Substitutions in a Minibinder Against a Phage Portal Protein

The starting design is a 66-residue helical minibinder: SNSIDFMMFIPILLNWAAQKLADDDDEEAKELVREANELIRRFRNGEPVDEDEARDVLERMLDFIN

Its target is a phage portal protein, possibly a single domain of it: MSDIKNMSLNGFFKSNAKSLPDVKVVVSERFTNEDGTPIEWVLHPISTKKVEEITKRNTKTTIKNGKKESVVNEENLNAELLEAVVLYPSLNDADLQDSYGVSSANELLSVMLYPGETQVLTNALQEVMAGTKANDIDELKN

The binder's N-terminal loop and first helix lay Ile4, Phe9, Ile12 and Trp16 along a largely hydrophobic face of the target's helices. Its third helix and C-terminus make polar contacts with the neighbouring target strands. Every structure here, and every gain, loss or lack of change, is computed rather than measured. Each step modifies the best design so far, called the baseline, and is discarded unless it improves on it.

1. The pair p.Ile4Asn + p.Leu13Tyr is predicted to diminish binding sharply. In the baseline, Ile4 rests against target Leu82, Leu109 and Thr118, while Leu13 grazes target Val51, Thr55 and Leu77. The variant cannot be placed reliably; a polar group at a hydrophobic site or crowding by tyrosine could be responsible.

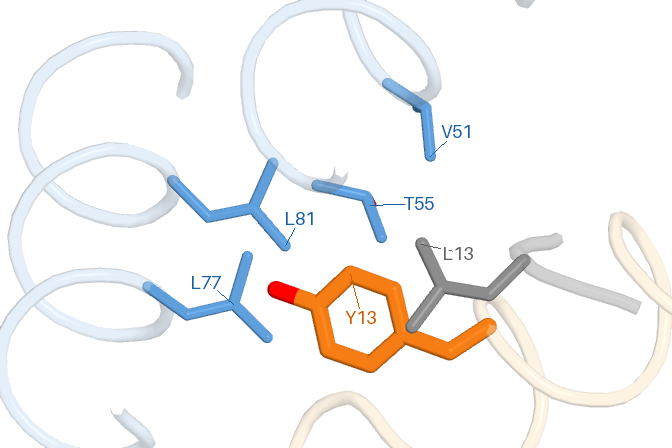
The substitution p.Leu13Tyr, with the old side chain gray, the new one orange, and target Val51, Thr55, Leu77 and Leu81 blue. These views use one predicted model apiece and draw its polar contacts as dashes; the text follows the consensus of the predictions, so the two can differ.

2. With p.Ile12Tyr + p.Asp63Val, predicted binding is essentially unchanged. Tyr12 leaves target Val51 but hydrogen-bonds to the backbone of target Gln126. Val63 stays against the target strand, without aspartate's hydrogen bonds to Ser70. Gain and loss may cancel.

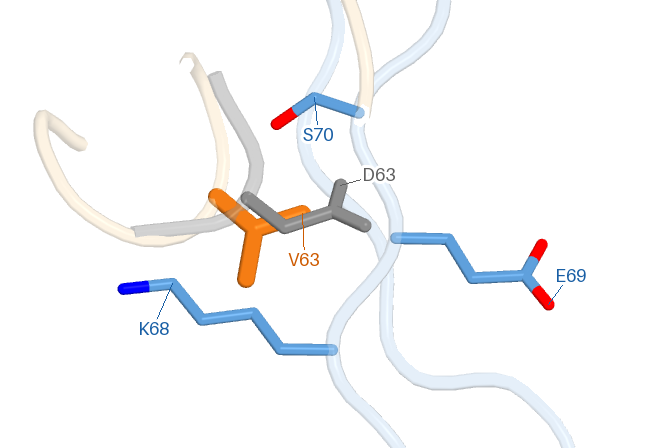
The substitution p.Asp63Val beside target Lys68, Glu69 and Ser70.

3. The variant p.Ser3Pro + p.Met8Asn outperforms the baseline in silico and replaces it. Both positions loosen their contacts, the first with target Ser110 and the second with target Thr122 and Leu125. Proline may stiffen the loop, and binder Glu51 no longer lies near the like-charged target Glu74, but neither explanation is isolated.

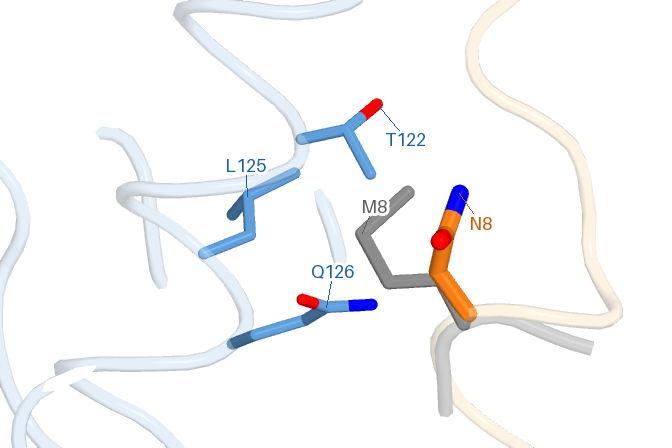
The substitution p.Met8Asn with target Thr122, Leu125 and Gln126.

4. Combining p.Trp16His + p.Leu62Val greatly diminishes predicted binding, and no dependable complex emerges. Trp16 spans target Val51, Glu52 and Thr55, whereas Leu62 only skims the surface. The smaller, more polar histidine probably cannot cover the same patch, although valine may also weaken the third helix.

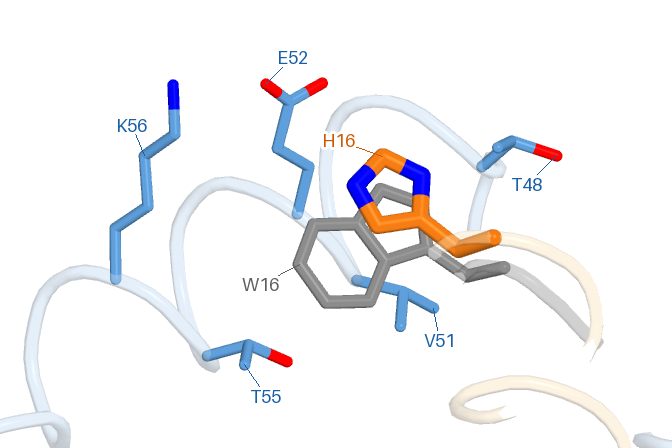
The substitution p.Trp16His facing target Val51, Glu52 and Thr55.

5. In silico, p.Phe6Leu + p.Asn45Arg underperforms the baseline. Leu6 keeps the ring's target partners, Glu74, Leu77 and Asn78, and position 45 in the second helix makes no lasting contact. Leucine may fill the site less well, and binder Glu51 again approaches target Glu74.

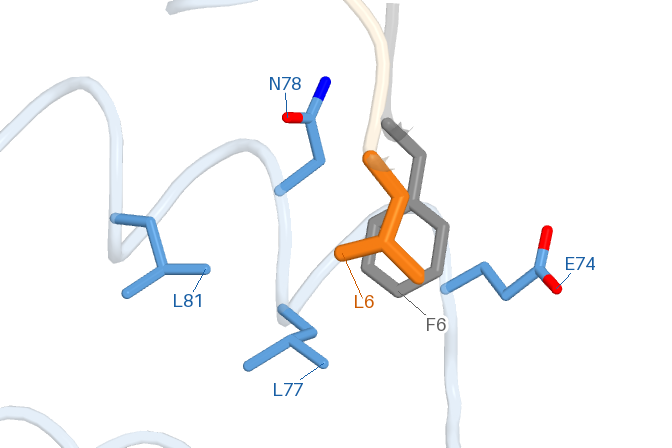
The substitution p.Phe6Leu among target Glu74, Leu77, Asn78 and Leu81.

6. The pair p.Asn2Leu + p.Ile12Trp roughly matches the baseline in silico. Leu2 meets target Asn106, and Trp12 adds target Ile46 and Leu81 to its existing partners, Val51 and Met129. Contacts lost at binder Phe6 and Asn66 may offset these additions.

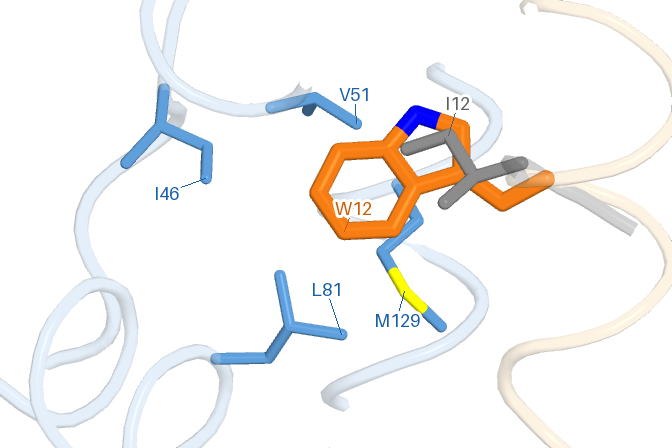
The substitution p.Ile12Trp with target Ile46, Val51, Leu81 and Met129.

7. Introducing p.Lys20Ala + p.Leu62Phe is predicted to diminish binding severely, leaving the binder's placement uncertain. Alanine cannot form lysine's salt bridge to target Glu52, and phenylalanine may be too bulky beside target Thr59 and Val72. Either could account for the decline.

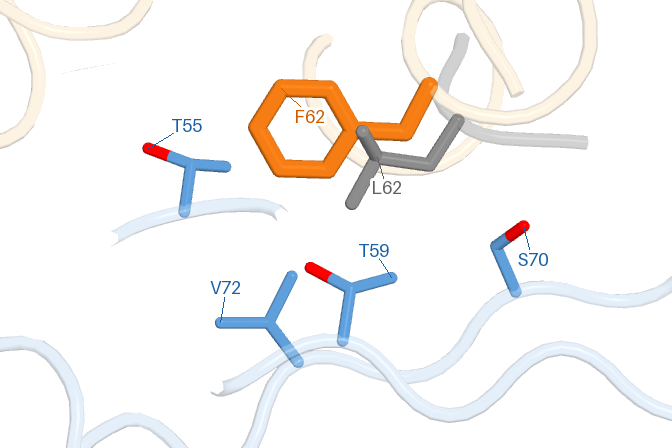
The substitution p.Leu62Phe near target Thr55, Thr59, Ser70 and Val72.

8. The variant p.Asp5His + p.Asp63Gln underperforms by a wide margin in silico and yields no trustworthy arrangement. Asp5 only brushes target Asn78, while Asp63 hydrogen-bonds to target Ser70. Losing those bonds is tolerated in step 2, so glutamine's length or the new histidine may matter more.

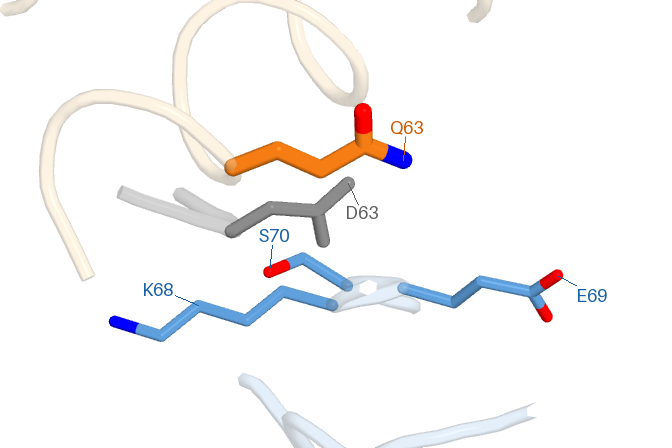
The substitution p.Asp63Gln beside target Lys68, Glu69 and Ser70.

9. Together, p.Ile4Phe + p.Trp16Ala diminish predicted binding. Phe4 retains isoleucine's partners and adds target Leu109 and a backbone hydrogen bond to target Asn78. Ala16, however, hardly reaches the patch around target Val51 that tryptophan covers. That loss is a plausible cause, though phenylalanine may contribute.

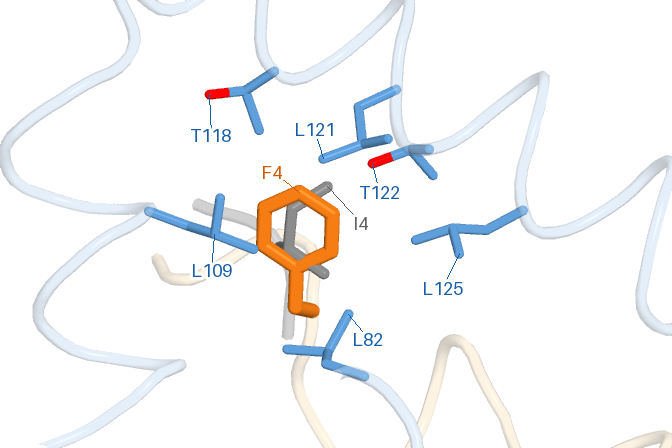
The substitution p.Ile4Phe among target Leu82, Leu109, Leu121 and Leu125.

10. The pair p.Asp5Ser + p.Asn15Ala is predicted to boost binding and enters the baseline. Contacts do not explain this: position 5 still just grazes target Asn78, and position 15 has no stable partner. Alanine's preference for helices may help stabilize the first helix.

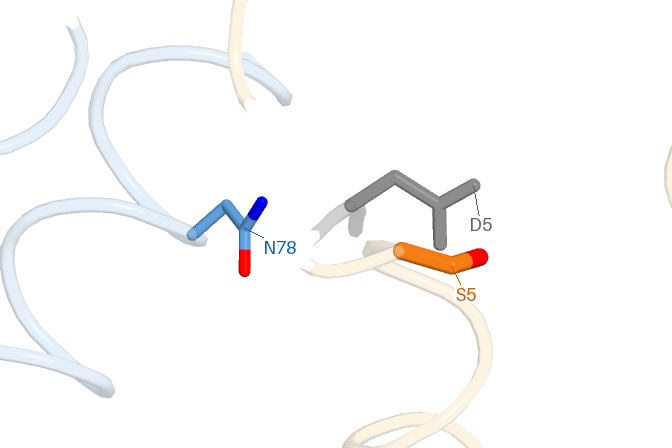
The substitution p.Asp5Ser next to target Asn78.

11. Applying p.Asn2Thr + p.Phe9Trp leaves predicted binding about level. Trp9 keeps target Leu81, Leu82 and Met129 as neighbours, reaches target Val85 and hydrogen-bonds to target Asn78. Thr2 gives up a hydrogen bond to target Asn106, possibly masking a benefit from the larger ring.

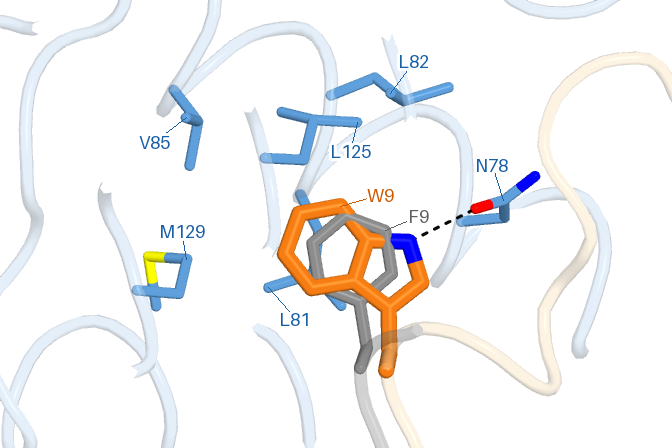
The substitution p.Phe9Trp with target Asn78, Leu81, Leu82, Val85 and Met129.

12. In silico, p.Pro3His + p.Glu59Arg outperforms the baseline, and both substitutions are carried forward. His3 touches the target more lightly than proline does. Arg59 trades a hydrogen bond to the backbone of target Val72 for contact with target Ser70. The charge reversal may help, since Glu59 lies near the acidic target Glu74 in the starting design.

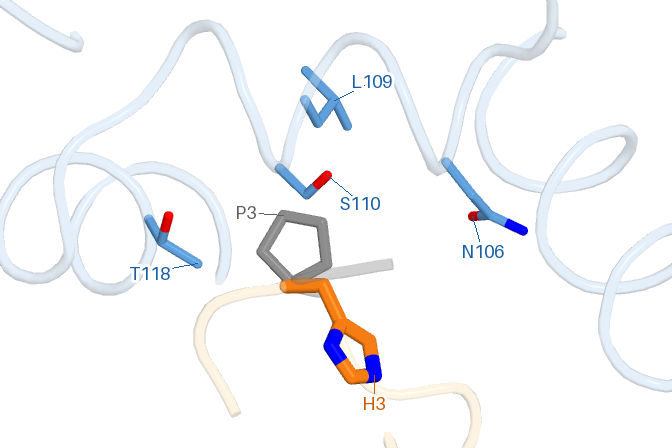
The substitution p.Pro3His near target Asn106, Leu109, Ser110 and Thr118.

13. With p.Asn2His + p.Arg44Ile, predicted binding diminishes steeply. In this baseline, Asn2 hydrogen-bonds to target Thr118 and the backbone of target Leu113, whereas His2 merely leans on target Ser110. The lost bonds are a likely cause, although position 44, which lacks lasting target contacts, could affect the fold.

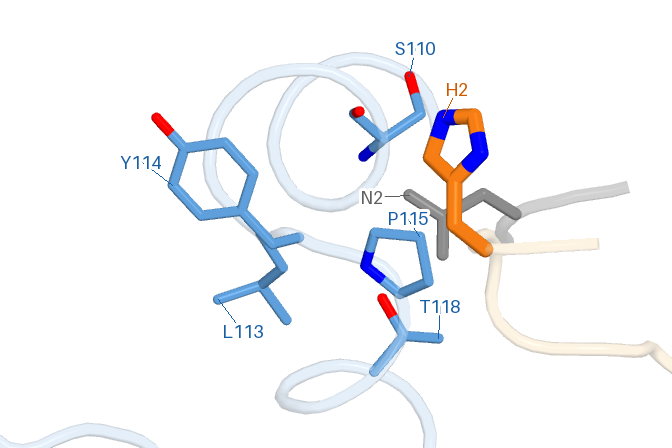
The substitution p.Asn2His with target Ser110, Leu113, Pro115 and Thr118.

14. The variant p.His3Pro + p.Ile12Tyr underperforms heavily in silico. Pro3 settles against target Leu109, Ser110 and Thr118, Tyr12 stays on target Met129, and binder Asp63 loses touch with target Glu69. These modest shifts hardly explain the drop, especially as both residues appear in earlier variants that hold up well.

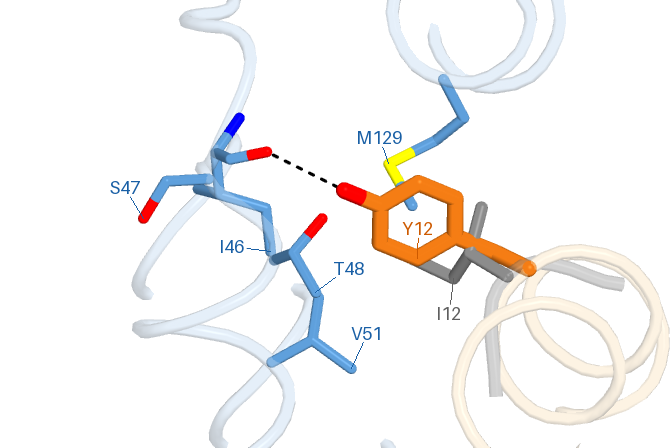
The substitution p.Ile12Tyr near target Ile46, Val51 and Met129.

15. Pairing p.Ile4Phe + p.Phe6Leu is predicted to diminish binding greatly. Phe4 adds target Leu109 and Leu113, and Leu6 keeps the same neighbours, but binder Asn8 loses its hydrogen bond to target Gln126. Both substitutions also occur in earlier declines, suggesting that shape matters more here than reaching extra residues.

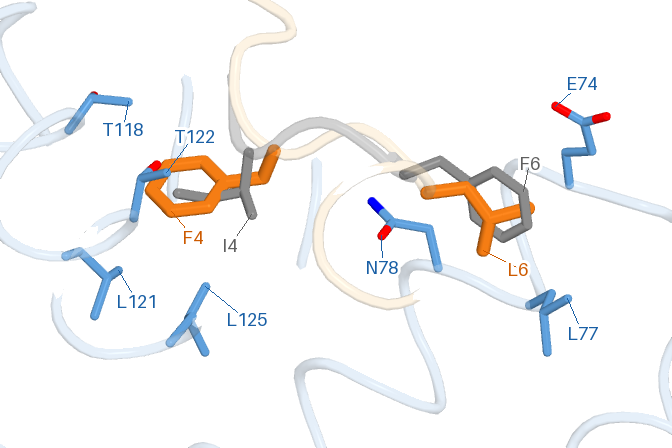
The substitutions p.Ile4Phe + p.Phe6Leu with target Glu74, Leu77, Asn78, Thr118 and Leu125.

16. In silico, p.Ile4Phe + p.Ile12Tyr underperforms the baseline by a large margin. The rings add target Leu109 and Ala130 respectively, while binder Leu13 parts from target Leu81. Their combined bulk may shift the first helix out of its close fit.

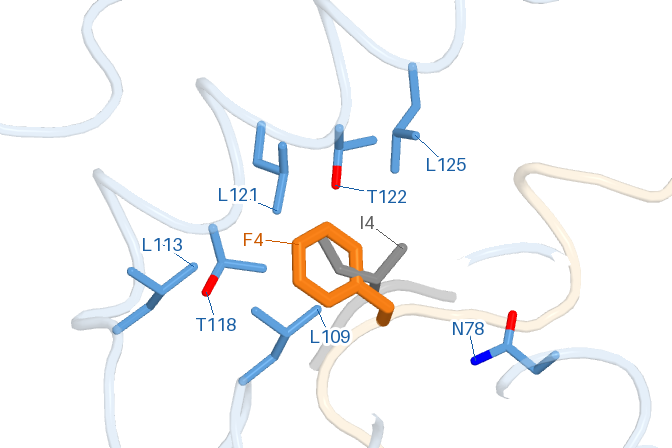
The substitution p.Ile4Phe with target Asn78, Leu109, Thr118, Leu121 and Leu125.

The best design is the baseline from step 12, which far outperforms the starting design in silico and has a confidently modelled interface. It carries p.Ser3His + p.Asp5Ser + p.Met8Asn + p.Asn15Ala + p.Glu59Arg.

Its sequence is: SNHISFMNFIPILLAWAAQKLADDDDEEAKELVREANELIRRFRNGEPVDEDEARDVLRRMLDFIN

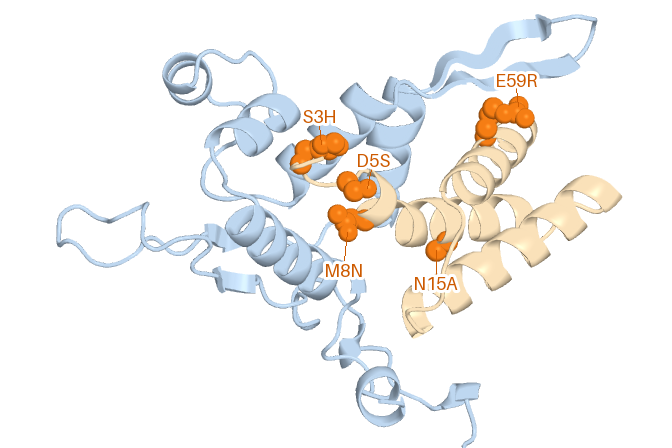
The final complex, with the target pale blue, the binder pale orange and the side chains that differ from the start as orange spheres.

Against this target, the predictions favor a hydrophobic strip with polar contacts at its edges. Binder position 4 suits a branched aliphatic side chain among target Leu82, Leu121 and Leu125. Aromatic rings suit position 6 against target Leu77, position 9 against target Leu81 and Met129, and position 16 over target Val51 and Thr55. Tryptophan appears tolerated at 9 and 12, without evident benefit.

At the edges, the favored design has Asn2 hydrogen-bonded to target Leu113 and Thr118, Asn8 to target Gln126, Asp63 to target Ser70 and Asn66 to target Thr61. Binder Lys20 and Arg55 form salt bridges with target Glu52 and Glu74. Small residues at 5 and 15, histidine at 3 and arginine at 59 accompany the gains, all of which leave the central hydrophobic residues intact.

The predictions disfavor asparagine or phenylalanine at 4, smaller side chains at 6 or 16, histidine at 2 and, in the final design, tyrosine at 12. Changes at 13, 20 and 62 also call for caution, as does histidine at 5 with glutamine at 63. Because every step changes two residues, each single-position preference remains an inference.